Scientist: The target is the preprotein translocase subunit SecB from Sphaerisporangium: MTTGKEPPGAVDALVERISDRVELQDITPVAFSAERLKPGDGVELKMALASAAATADGSLSYKFDLTGRVLDGDDESIVTFSVSMVVTYVPRDPDHEALTEDTSALKVFGEQVAWVEVYPYLREAVQAVLGRLRIHAFQLPMLRPASGLEADVTG

The starting nanobody is: QVQLVESGGGLVQAGGSLRLSCAVSGRTFSDYNYGWFRQAPGKEREFVAGIESSGGSTYVADSAKGRFTISRDNAKNSVYLQMDSLKPEDTALYYCAASNWWPLSGPFRGGFFDYWGQGTQVTVSS

Where do they meet?

Colleague: With each chain numbered sequentially, the nanobody's CDR3 runs along an alanine-rich target strand, pairing backbones with target S51 and A53. Binder W101 covers target A52 to A54, S61 to K63 and V86, while binder F112 lies over target A50 to A52. All structures and outcomes here are computed predictions rather than experimental measurements.

Scientist: Each step changes the reference, the best binder so far. What does N100V+W101I do?

Colleague: It ranks far lower, with no reliable placement on the target. N100 only grazes the site, so losing the broad tryptophan ring is the likelier cause, though the changes aren't separated.

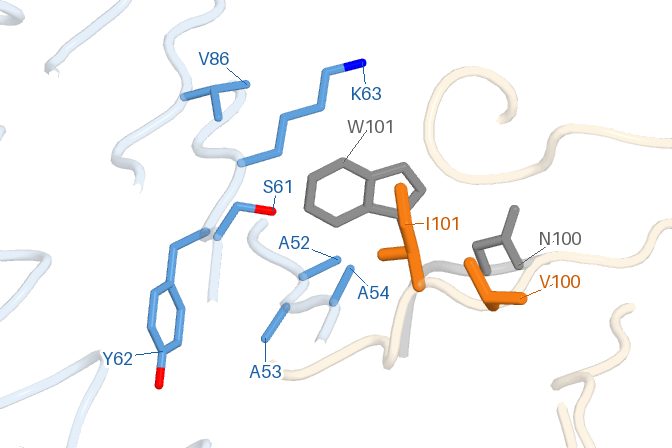
N100V+W101I near target A52 to A54 and Y62, with old side chains gray, new ones orange and target residues blue. These views use one predicted model apiece and draw its polar contacts as dashes; only those that persist from model to model count as bonds in the text.

Scientist: And W101F+L104G+S105G+F112D?

Colleague: The calculation strongly disfavors it and settles on no clear pose. Aromatic surface shrinks, a charge replaces a ring facing target alanines, and glycines may loosen the paired backbone. Any could contribute.

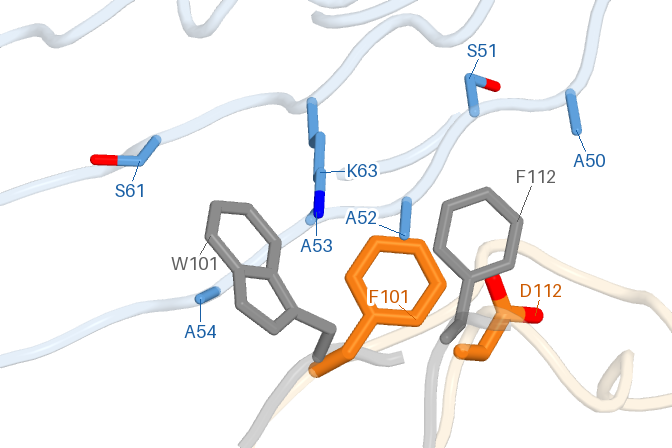
W101F+F112D overlaid on the reference pose, beside target A50 to A54.

Scientist: What about S105L alone?

Colleague: It ranks higher and becomes the reference. Leucine keeps the backbone pairing with target S51 and reaches target L49, A146 and S147. Binder W102 gains contact with target T55 and L106, while binder E52 loses its hydrogen bond to target T103. The added packing plausibly outweighs that loss.

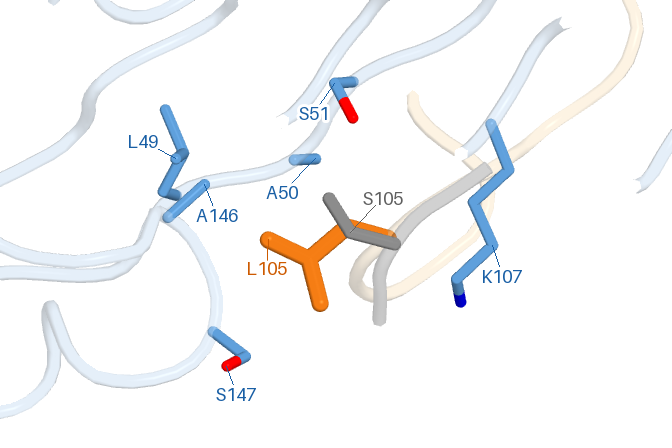
S105L beside target L49, S51, A146 and S147.

Scientist: How does W102S+L104T fare?

Colleague: It is favored, and both changes carry forward. S102 gives up tryptophan's packing but retains the backbone bond to target A53. T104 leaves target A53 and Y62, stays against A52 and K107, and adds hydrogen bonds to S51 and the A52 backbone. A small hydroxyl side chain may suit the polar edge of this strand, although neither change is tested alone.

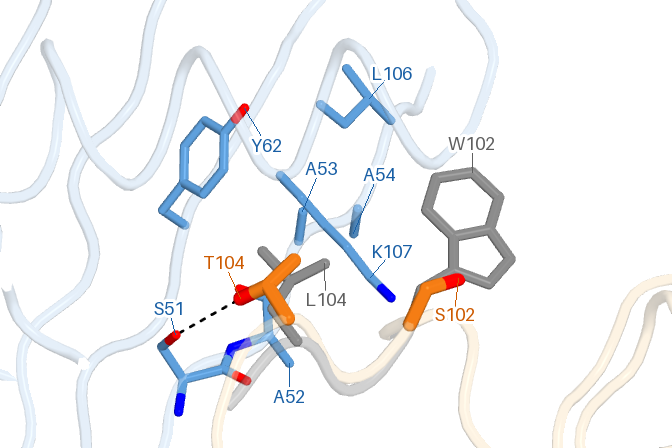
W102S+L104T with target S51 to A54, Y62 and K107.

Scientist: What happens with W101Y+T104G+P107F+R109P?

Colleague: That ranks much lower, and its placement is uncertain. It removes the tryptophan, the threonine hydroxyl and the arginine that forms a salt bridge with target D65. Moving a proline may also reshape the loop, so no single cause stands out.

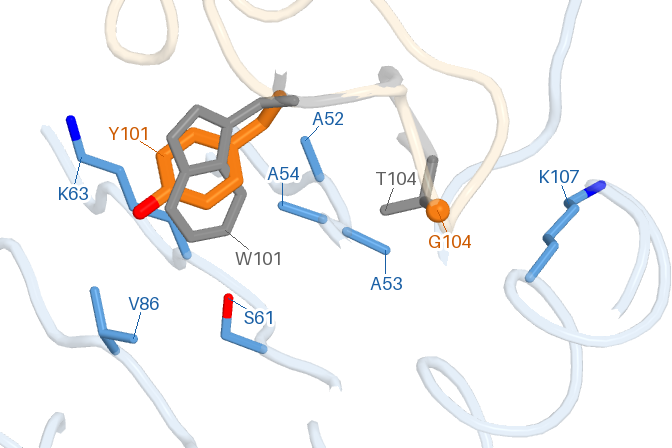
W101Y+T104G near target A52 to A54, K63 and K107.

Scientist: And T104L+F112W?

Colleague: It comes out about level, so the reference stays. Leucine trades threonine's extra hydrogen bonds for contact with target A53 and Y62. W112 still covers target A50 to A52 and hydrogen-bonds to D65, while binder R109 loses its salt bridge. These gains and losses may cancel.

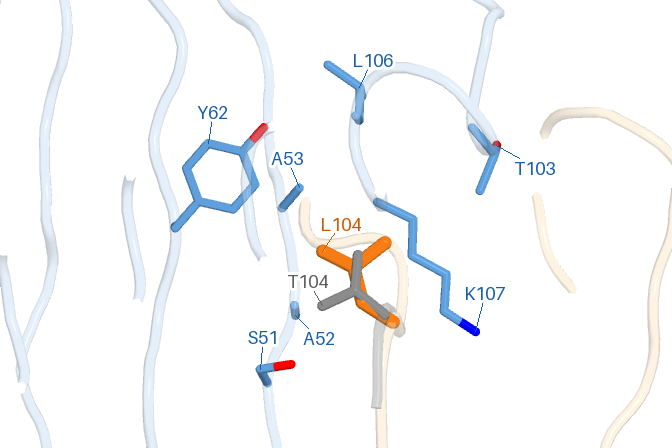
T104L beside target S51 to A53, Y62 and K107.

Scientist: What does R109Y do by itself?

Colleague: The calculation disfavors it. Tyrosine rests on target A50 as arginine does, but being neutral, it cannot form the salt bridge with target D65. That suggests the charge pairing matters.

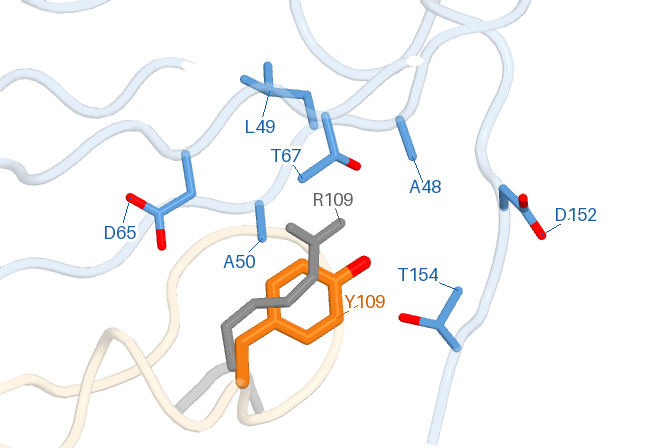
R109Y near target A50 and D65.

Scientist: How about T104I+L105G+R109L+F112S?

Colleague: It ranks far lower. Backbone pairing with target S51 survives, but isoleucine lacks the hydroxyl, glycine leaves the patch around target L49, and leucine loses the salt bridge. S112 merely brushes target K63, where phenylalanine covers a broad surface. Backbone pairing apparently needs side-chain support.

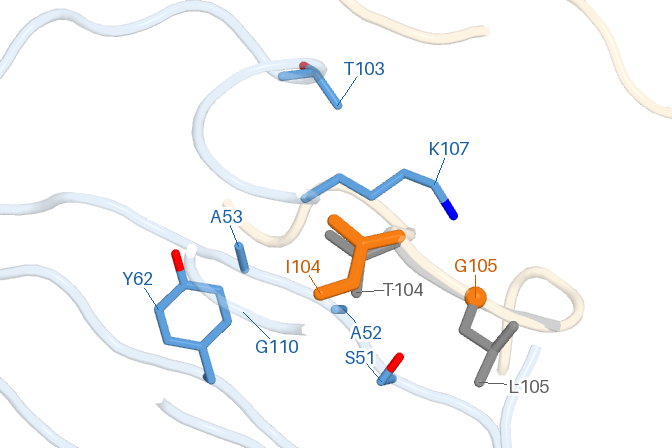
T104I+L105G with target S51, A52, Y62 and K107.

Scientist: And W101Y+R109Y?

Colleague: This pair is strongly disfavored. Y101 no longer reaches target Y62 or V86. Y109 hydrogen-bonds to target D65 in place of the salt bridge, and binder F112 loses contact with that aspartate. Since R109Y alone costs less, the smaller ring at 101 probably adds to the penalty.

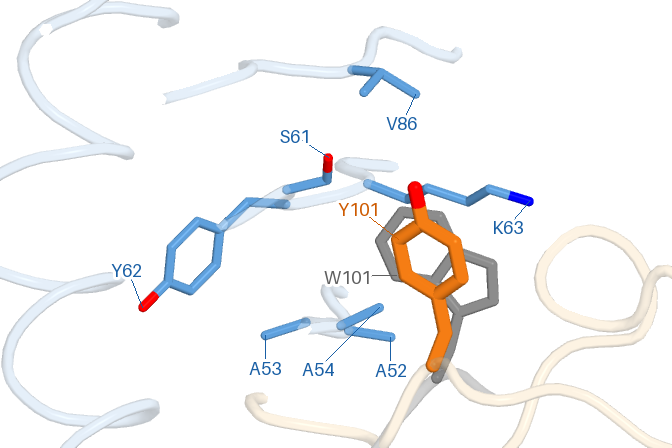
W101Y among target A52 to A54, S61 to K63 and V86.

Scientist: What comes of T28N+L105S+P107E+F113V?

Colleague: This step ranks higher and gives the new reference. Serine surrenders leucine's packing but adds a backbone hydrogen bond to target S51, and binder R109 gains one to the backbone of target A48. E107, like the proline, only grazes target A50, and binder positions 28 and 113 make no lasting contact before or after. The loop may settle better, but the contacts don't show which change is responsible.

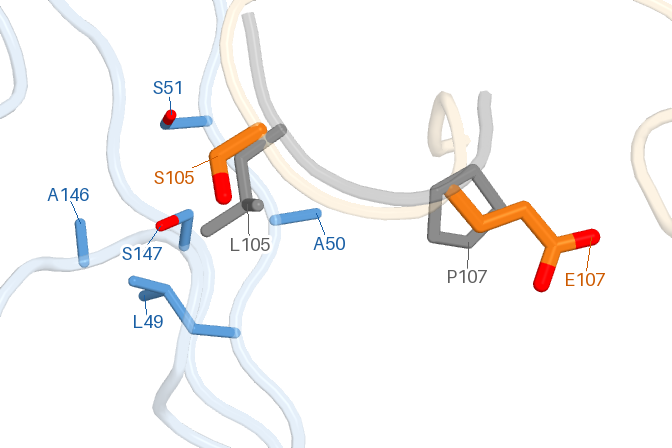
L105S+P107E near target L49 to S51, A146 and S147.

Scientist: What about S102P+P103L+T104I+R109L?

Colleague: It ranks far below the reference, without a dependable pose. Proline at 102 has no backbone NH, which could disrupt pairing with target A53. Binder P103's rigidity, the T104 hydroxyl and the R109 charge also go, leaving the cause unresolved.

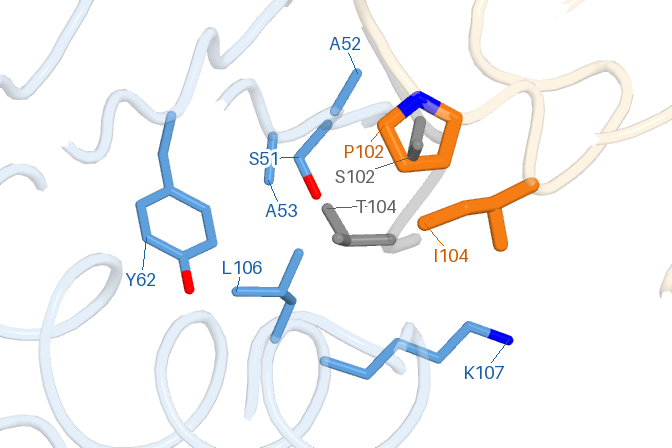
S102P+T104I overlaid on the reference pose, beside target S51 to A53 and K107.

Scientist: And E107L?

Colleague: It is disfavored. Either side chain hardly meets target A50, so direct contact explains little. Binder R109 loses its hydrogen bond to the backbone of target D65, which hints at an indirect effect through the loop.

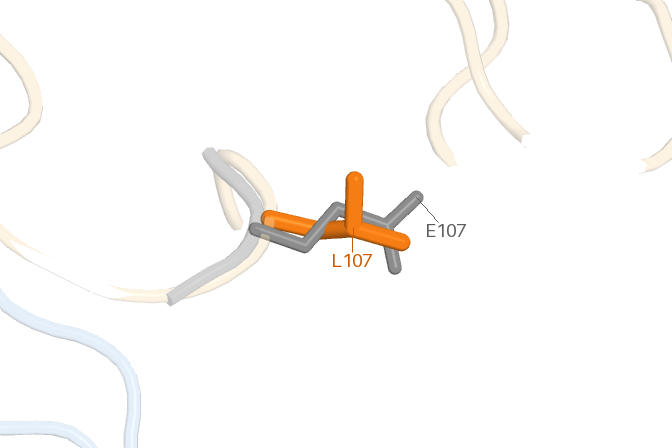
E107L, with no target residue close enough to draw.

Scientist: How does S105D+E107H+F108Y+G111K compare?

Colleague: It ranks lower. K111 forms salt bridges with target D65 and D152, and H107 meets target V153, while Y108 has no stable contact. However, D105 loses the pairing with target S51, and binder T104 and R109 lose bonds to the target backbone at A52, A48 and D65, though R109 gains one at D152. The new contacts seem unable to make up for the disturbed pairing.

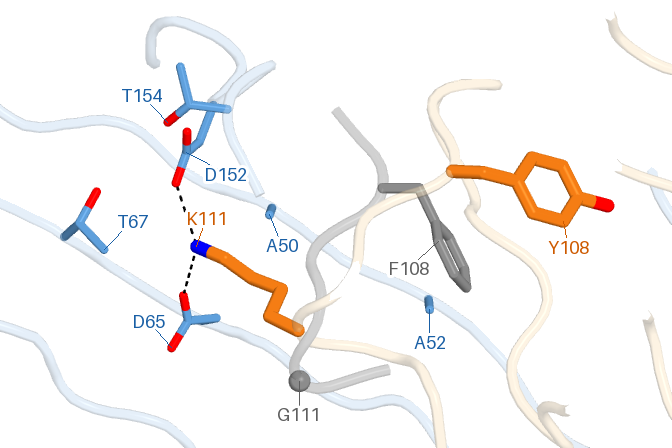
F108Y+G111K near target A50, A52, D65 and D152.

Scientist: What does P103M do?

Colleague: The calculation heavily disfavors it and finds no convincing placement. The proline only skims target S51 and A52, so its role is probably structural, with its ring holding the loop in a shape suited to pairing.

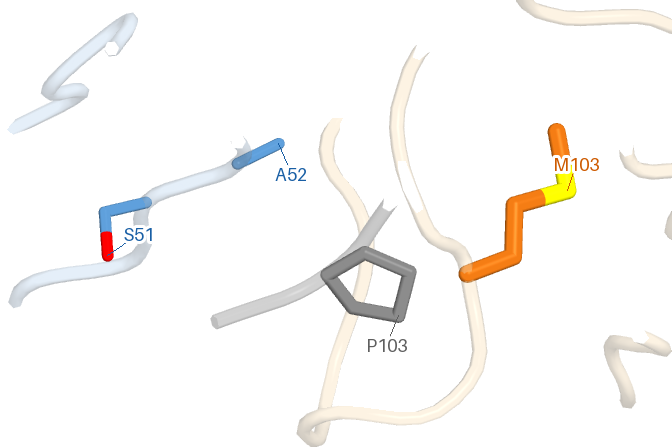
P103M overlaid on the reference pose, beside target S51 and A52.

Scientist: And G111E?

Colleague: The ranking is essentially unchanged, and glycine stays. Glutamate keeps the backbone hydrogen bond to target K63 and adds contact with target D65, where like charges may offset any benefit.

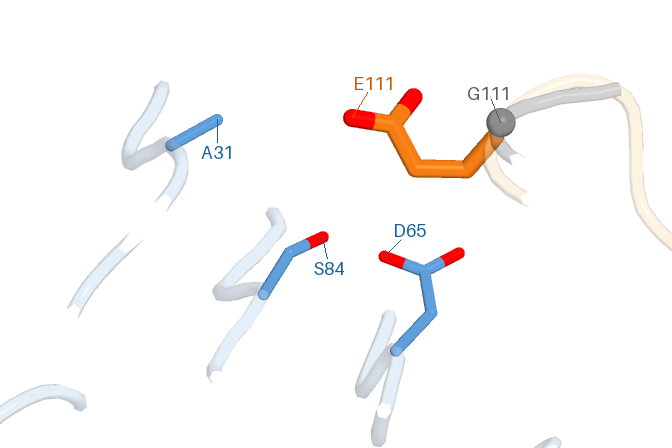
G111E with target A31, D65 and S84.

Scientist: Which design is best overall?

Colleague: The one carrying T28N+W102S+L104T+P107E+F113V, with position 105 back to serine. It ranks far above the start, and its interface is predicted with confidence: QVQLVESGGGLVQAGGSLRLSCAVSGRNFSDYNYGWFRQAPGKEREFVAGIESSGGSTYVADSAKGRFTISRDNAKNSVYLQMDSLKPEDTALYYCAASNWSPTSGEFRGGFVDYWGQGTQVTVSS

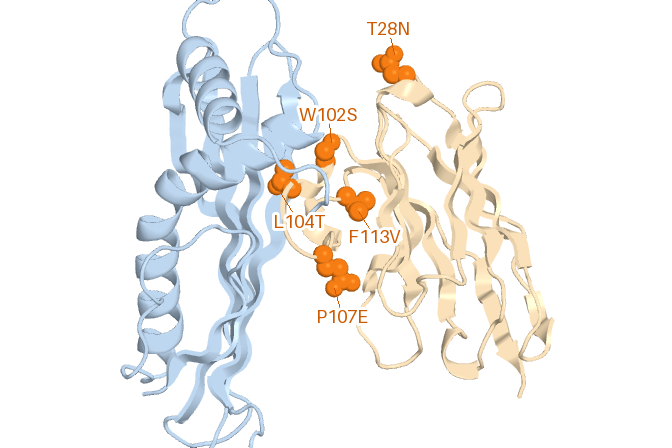
The final complex, with the target pale blue, the binder pale orange and side chains that differ from the start as orange spheres.

Scientist: So what does this target want from a binder?

Colleague: The predictions favor a CDR3 whose backbone at 102, 104 and 105 pairs with target A53 and S51. Large aromatics, tryptophan at 101 and phenylalanine or perhaps tryptophan at 112, cover the target's small alanines. Threonine at 104 offers hydrogen bonds to the strand edge, and arginine at 109 pairs with target D65. Serine suffices at 102, while 105 takes serine or leucine depending on context. Proline at 103 and glutamate over leucine at 107 are preferred despite scant contact.

The calculation disfavors designs that shrink those aromatics, remove the charge at 109, replace P103 or break the backbone pairing, even when they gain salt bridges elsewhere.